# Mutating a minibinder against Clostridium flavoredoxin

The starting design was a 76-residue minibinder that lay against flavoredoxin from Clostridium with an acidic N-terminal loop and two helices. All structures here were predicted, and every verdict on binding was computed from their interfaces rather than measured.

Target sequence: MIKRFVSYNENLEKNIELLSKGIFLTTKSGSKVNSMTIAWGSIGFMWGKPVFTVMVRPQRYTYGIIEKTNEFTVTIPYKNVDKEIAFLGTKSGKDINKLAQLNIDTRESEKINTPVLNMEGMHFECRVLYKTTMSDKNLNEDIKNSKYPLEDYHTIYFGEIVSSYIIK

Starting binder: NEDDDFEDDFDPDAPMALRLARALSESGDPELRREFFRFVAHYARVRGLPPETIAEARRLFDEGGDFEAIVALLMQ

Predicted complex (target, then binder):
Amino acid sequence: MIKRFVSYNENLEKNIELLSKGIFLTTKSGSKVNSMTIAWGSIGFMWGKPVFTVMVRPQRYTYGIIEKTNEFTVTIPYKNVDKEIAFLGTKSGKDINKLAQLNIDTRESEKINTPVLNMEGMHFECRVLYKTTMSDKNLNEDIKNSKYPLEDYHTIYFGEIVSSYIIK
Amino acid sequence: NEDDDFEDDFDPDAPMALRLARALSESGDPELRREFFRFVAHYARVRGLPPETIAEARRLFDEGGDFEAIVALLMQ
């Protein structure tokens, strides 16, 4: 597969459409690489920098990793990966190696220690600039009632996009 | 226990859940279908789907019913 470096906003309309359908958040703790499915986030520009926002509940295995490393990668797959989306979105990596079970390789990142998934698509290497855990006092009541009846509010990570590329 | 070990931060809408259910039916992996069923049933309960409807979906799943239809029942 061939890597082509692009601006963070290359294919932006396509990438935003795909985001809501399931994309992959990857983290690394020591030598262990873990990925999870996300479908909520944004691609934007803040603090004079390209930013990818991701949302992770504090109860997730991935949360503890990002809190220590302040890094993550996002892979937006450009091929049908519905089985992988389902598996990585429902199974915890706490006790298993999810990527090995799916035979998904990783690829060394350009700017950070956390790898990207070795698959066709667009990839973002991110360093955390800011995070905030949502609170009920600042949350629209309808969203609180529909998405957080268990009060398991997300932490929102604002990651500077330090490298972005398409793998084909 | 393991029911509480989900690794996702999305609430799949009905089109997404059905898309994934179809893919899992085609894959032929019964363990992955079971895990996805647990996931969708969990969020159905969180959304307040009636317990009797969730119980019906579980019965249909245990009987080997049509997985896409079972997920559709949970997503109503």

The binder's loop ran past the target's Met36, Trp40, Arg57 and Arg60. Helix 1 rested on target Lys21 and on the helix carrying Asp82, Ile85 and Ala86. Helix 2 stretched from the target's Phe87, Thr90 and Lys91 to its Pro149 and Leu150. Each candidate was compared with the template, meaning the best design up to that point.

## Acidic side chains in helix 2 and the loop

The first candidate put asparagine in place of Glu31, and predicted affinity fell sharply. Glu31, in helix 2, had formed a salt bridge with target Lys91. A shorter, neutral amide cannot supply that charge pairing, which may be why the binder could no longer be placed reliably.

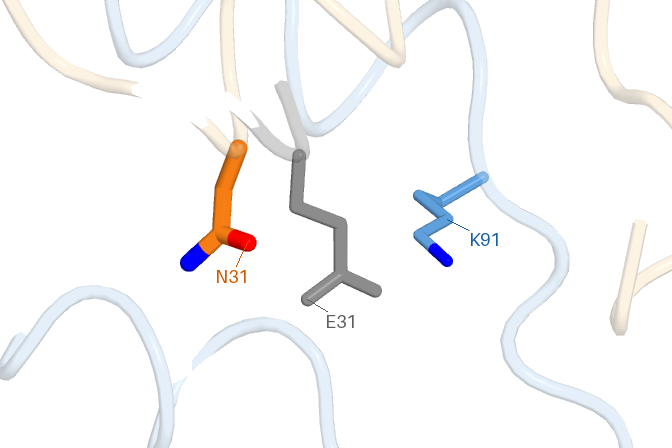
Asparagine in place of Glu31 near target Lys91, with the old side chain gray, the new one orange and the target blue. Dashes in these pictures mark polar contacts in a single prediction; some don't hold up in repeat predictions, and the text doesn't count them.

Glutamate in place of Asp9, serine in place of Asp11, tryptophan in place of Glu31 and alanine in place of Glu35 were together strongly disfavored by the calculation. Asp9 had hydrogen-bonded to target His154 and the Arg57 backbone, Asp11 had paired with target Lys147, and both glutamates with target Lys91. Removing so much complementary charge probably contributed, but no dependable complex emerged to examine.

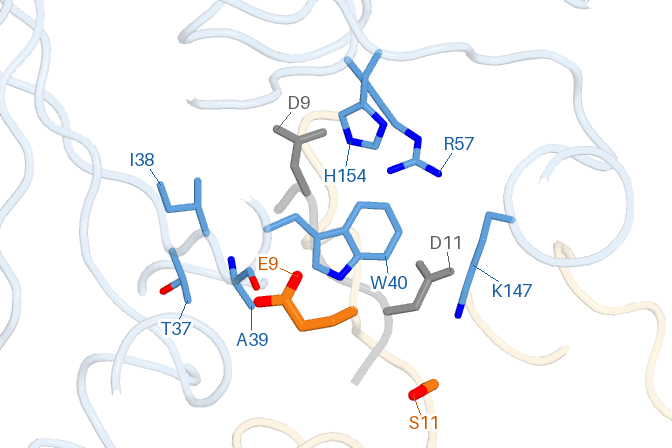
Glutamate in place of Asp9 and serine in place of Asp11, overlaid on the earlier pose near target Trp40, Arg57, Lys147 and His154.

Asparagine in place of Glu7 left predicted affinity about the same, and the template was kept. This loop glutamate had leaned on target Met36 and hydrogen-bonded to Thr62, whereas asparagine only grazed the surface. Those contacts apparently counted for little in this setting.

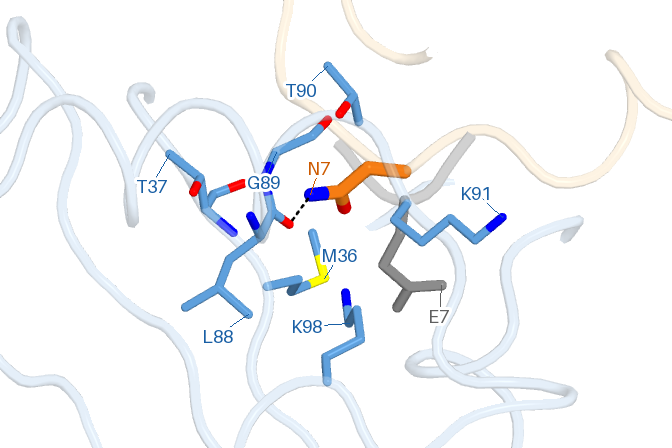
Asparagine in place of Glu7, with target Met36, Thr90, Lys91 and Lys98.

## The target helix from Asp82 to Phe87

The next candidate had aspartate in place of Arg19, valine in place of Leu20, tyrosine in place of Ala23 and leucine in place of Val46, and predicted affinity decreased. In helix 1, Asp19 lost arginine's salt bridge to target Asp82 and hydrogen bond to the Lys21 backbone. Val20 reached only target Ala86, where leucine had also covered Asp82 and Ile85. Tyr23 and Leu46 kept their predecessors' partners, so positions 19 and 20 were the likelier causes.

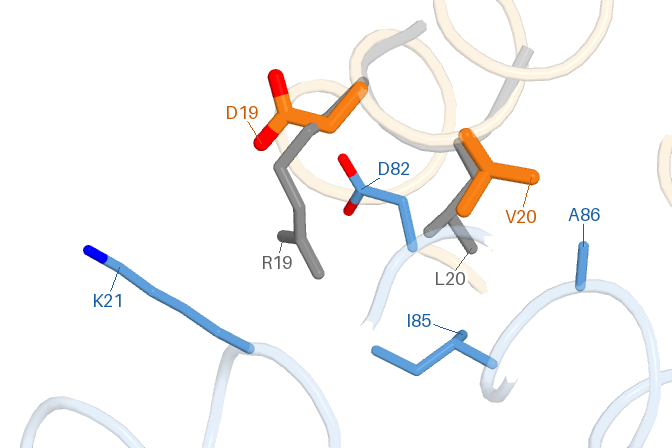
Valine in place of Leu20 and aspartate in place of Arg19, with target Lys21, Asp82, Ile85 and Ala86.

The calculation heavily disfavored valine in place of Leu32. From helix 2, leucine had rested against target Lys83 and Phe87, and with valine no clear binding mode was found. Valine is shorter and branches next to the backbone, so it may have both fallen short of that patch and suited the helix less well.

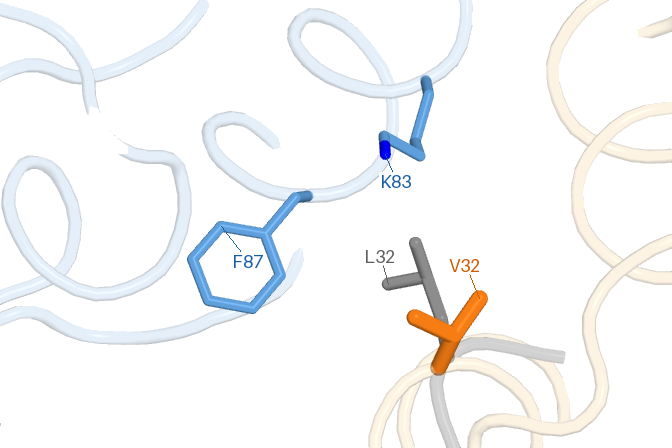
Valine in place of Leu32, overlaid on the earlier pose beside target Lys83 and Phe87.

With methionine in place of Leu32, predicted affinity increased, and this candidate became the template. Met32 lay against target Phe87, and binder Glu35 gained packing against target Lys91. A long, flexible, sulfur-containing side chain often fits well against an aromatic ring, which plausibly outweighed the lost contact with target Lys83.

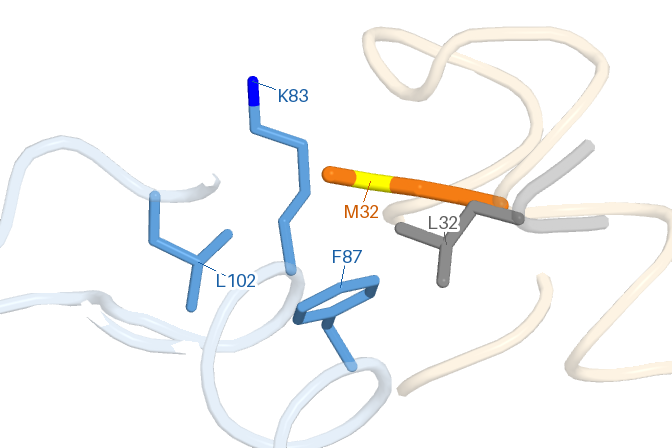
Methionine in place of Leu32, with target Lys83, Phe87 and Leu102.

## Around target Arg57, Arg60 and Thr90

Glycine in place of Asp9 lowered predicted affinity greatly. In this template, the loop aspartate had held target Arg57 through a salt bridge and a bond to its backbone, and had also hydrogen-bonded to His154. Glycine removed that side chain and probably loosened the loop, and the binder's placement became uncertain.

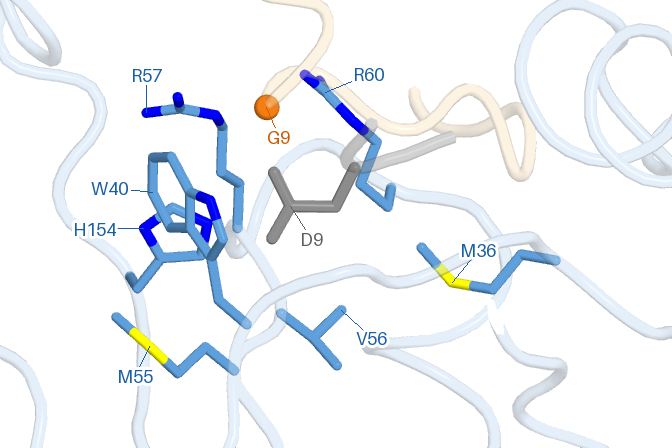
Glycine in place of Asp9, overlaid on the earlier pose near target Val56, Arg57, Arg60 and His154.

Glycine in place of Asp9, combined with tyrosine in place of Phe39 and arginine in place of Val46, was favored by the calculation, and all three entered the template. Arg46, in helix 2, kept contact with target Leu150 and added a salt bridge to Asp152, despite the positive Arg57 nearby. Tyr39 stayed on target Thr90. The Gly9 backbone bonded to target Arg60, while binder Glu7 and Asp8 found new hydrogen bonds. The cost of glycine thus depended on its company, though neither accompanying mutation was tested alone.

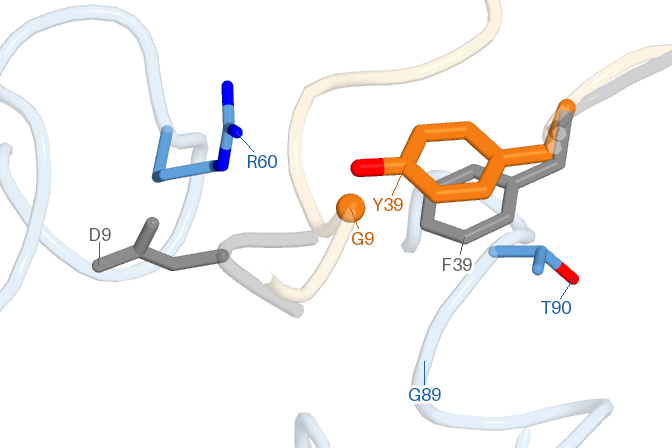
Glycine in place of Asp9 and tyrosine in place of Phe39, with the old binder overlaid on the new pose near target Arg60, Gly89 and Thr90.

Glutamine in place of Asp5, tyrosine in place of Arg19 and glutamine in place of Tyr39 brought a large decrease in predicted affinity. No trustworthy arrangement was obtained. Asp5 had only brushed the target, so the likelier costs were Arg19's bridge to target Asp82 and the aromatic ring over target Thr90.

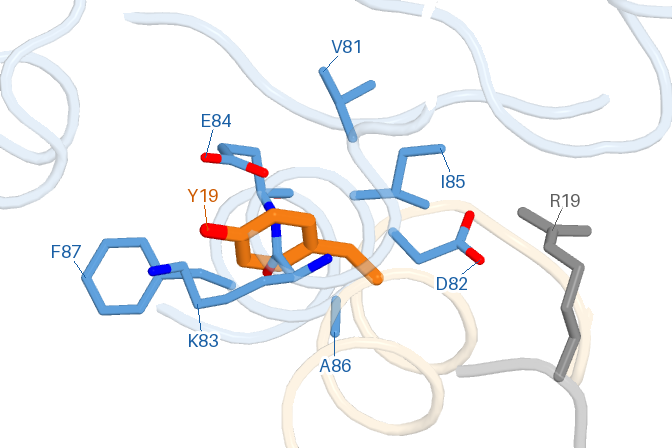
Tyrosine in place of Arg19, overlaid on the earlier pose beside target Asp82, Ile85 and Ala86.

Another candidate carried aspartate in place of Gly9, isoleucine in place of Met32, phenylalanine in place of Tyr39 and tyrosine in place of Arg46, and the calculation strongly disfavored it. Its position on the target was unresolved. Positions 9 and 39 merely regained their starting residues, which pointed suspicion at the other two: Tyr46 could not form a salt bridge with target Asp152, and Ile32 branches like the valine tried earlier.

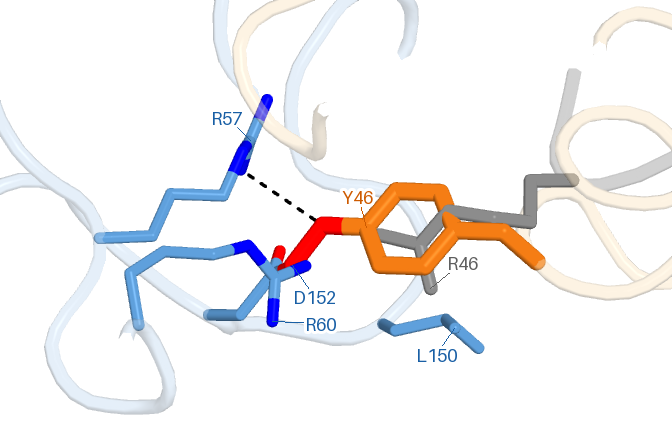
Tyrosine in place of Arg46, with target Arg57, Arg60, Leu150 and Asp152.

With tyrosine in place of Gly9, lysine in place of Arg19, tyrosine in place of Leu24 and proline in place of Arg46, predicted affinity dropped steeply. Proline gave up the bridge to target Asp152 and may have distorted helix 2. The tyrosines could have crowded target Arg60 and Ala86, and lysine offers fewer hydrogen bonds than arginine. Without a well-defined complex, these remained possibilities.

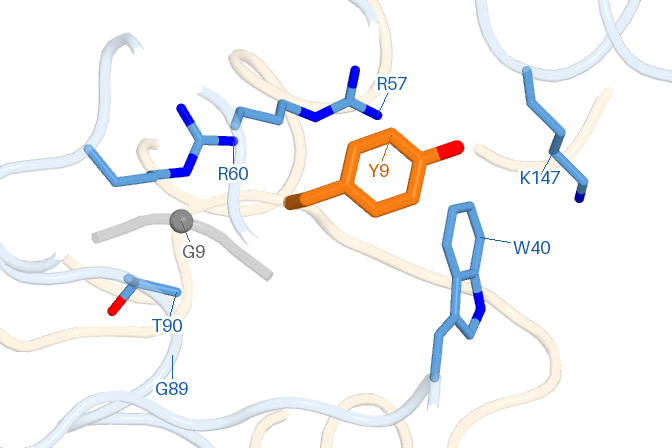
Tyrosine in place of Gly9, overlaid on the earlier pose near target Trp40, Arg57 and Arg60.

Valine in place of Asp5, lysine in place of Asp8, proline in place of Asp11 and methionine in place of Arg46 were heavily disfavored by the calculation. Asp8, Asp11 and Arg46 had formed salt bridges with target Lys98, Arg57 and Asp152, respectively. These vanished, the binder shifted, and its residues 7, 9 and 10 lost backbone hydrogen bonds. A less acidic loop probably matched this basic surface poorly.

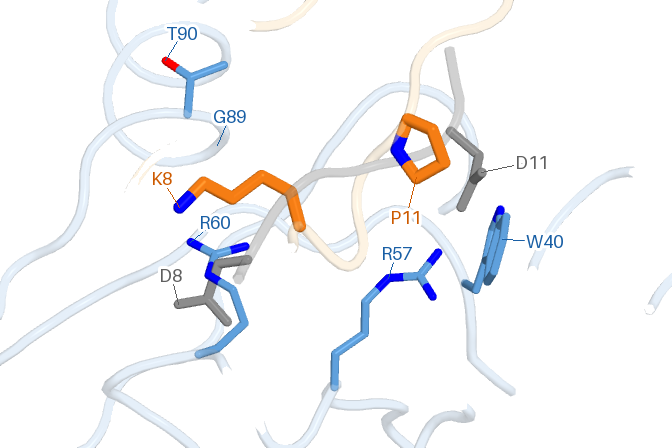
Lysine in place of Asp8 and proline in place of Asp11, with the old binder overlaid on the new pose near target Trp40, Arg57, Arg60 and Thr90.

## The binder helices along target Asp82 to Lys91

Putting glycine in place of Leu20 cut predicted affinity sharply. Leucine had covered target Asp82, Ile85 and Ala86, which glycine could scarcely reach. Binder Met16, Ala23 and Met32 picked up contacts, but these apparently could not offset the gap and a more flexible helix 1.

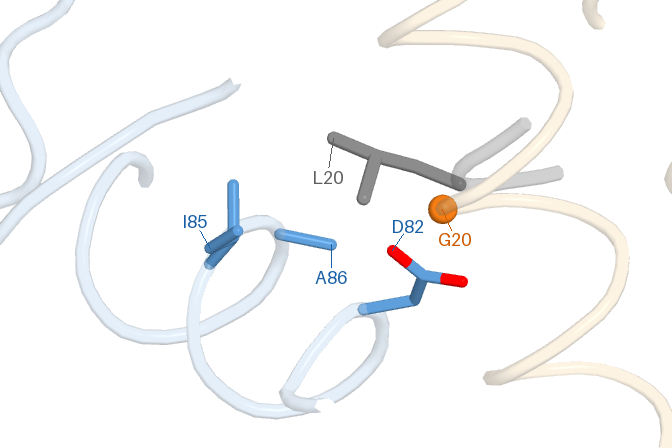
Glycine in place of Leu20, with target Asp82, Ile85 and Ala86.

Leucine in place of Phe6, aspartate in place of Glu35, phenylalanine in place of Tyr39 and arginine in place of Tyr43 raised predicted affinity, and all were carried forward. Asp35 kept the salt bridge to target Lys91 and also nestled against it, while Phe39 stayed on target Thr90. The Leu6 backbone bonded to target Arg60, and binder Asp5 and Glu7 gained salt bridges to target Lys91 and Arg60, respectively, as some other loop contacts lapsed. The new charge pairs may explain the gain, but no single mutation could be credited. Arg43 sat near the like-charged target Arg57, which offered no evident benefit.

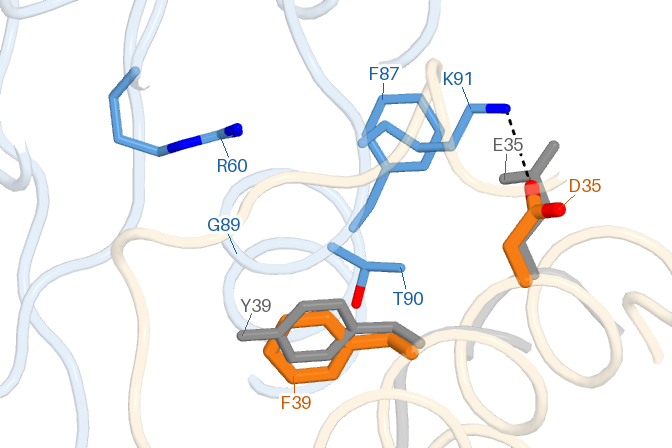
Aspartate in place of Glu35 and phenylalanine in place of Tyr39, with target Arg60, Phe87, Thr90 and Lys91.

A candidate with tryptophan in place of Leu6, valine in place of Glu7, tryptophan in place of Arg19 and serine in place of Phe39 was strongly disfavored by the calculation. It found no convincing seat on the target. Likely contributors were the loss of Glu7's bridge to target Arg60, Arg19's bridge to target Asp82 and the ring over target Thr90.

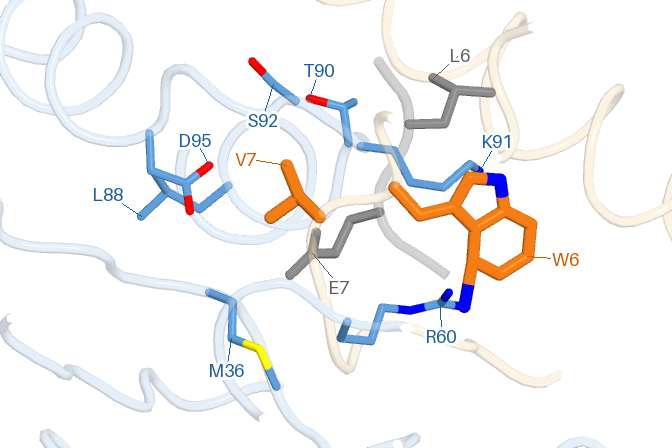
Valine in place of Glu7 and tryptophan in place of Leu6, with target Arg60, Thr90, Lys91 and Ser92.

Glutamate in place of Arg19 produced a large fall in predicted affinity. Arginine had linked the target's Lys21 backbone and Asp82, whereas glutamate made only glancing contact with Asp82 and was presumably repelled by it. Gains elsewhere, including a bridge from binder Asp8 to target Arg60, did not compensate.

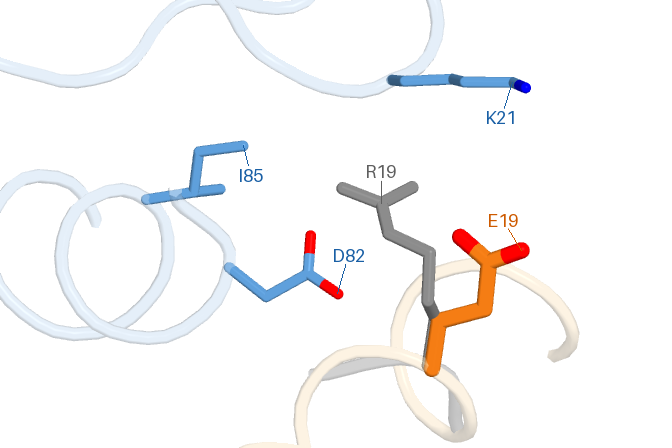
Glutamate in place of Arg19, with target Lys21, Asp82 and Ile85.

## The whole interface

The best design overall differed from the start by Leu6, Gly9, Met32, Asp35, Arg43 and Arg46. Its modelled interface was well defined, and its predicted affinity was far higher than the starting design's.

Final binder: NEDDDLEDGFDPDAPMALRLARALSESGDPEMRRDFFRFVAHRARRRGLPPETIAEARRLFDEGGDFEAIVALLMQ

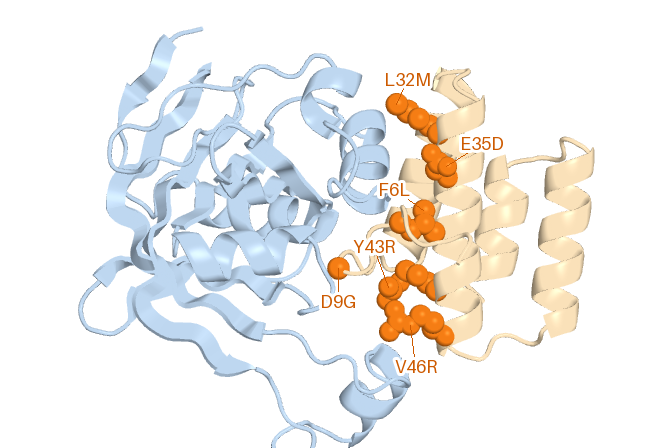
The final complex, with the target pale blue, the binder pale orange and side chains that differ from the start as orange spheres.

On binder helix 1, the predictions favored arginine at 19 for target Asp82 and Lys21, and a leucine-sized hydrophobic side chain at 20 over Ile85 and Ala86. On helix 2, they favored methionine at 32 against target Phe87 and acids at 31 and 35 near Lys91, although Glu31 was no longer a steady contact in the final complex. An aromatic ring at 39 over target Thr90 and arginine at 46 facing Asp152 were supported, like the acid at 35, only by combined mutations. The favored loop stayed acidic and offered backbone hydrogen bonds to target Arg57, Arg60, Thr90 and Ser92.

The predictions argued against an acid at binder position 19, a small residue at 20, branching next to the backbone at 32, and stripping several acids from the loop. Glycine at 9 was favored only when accompanied by changes in helix 2.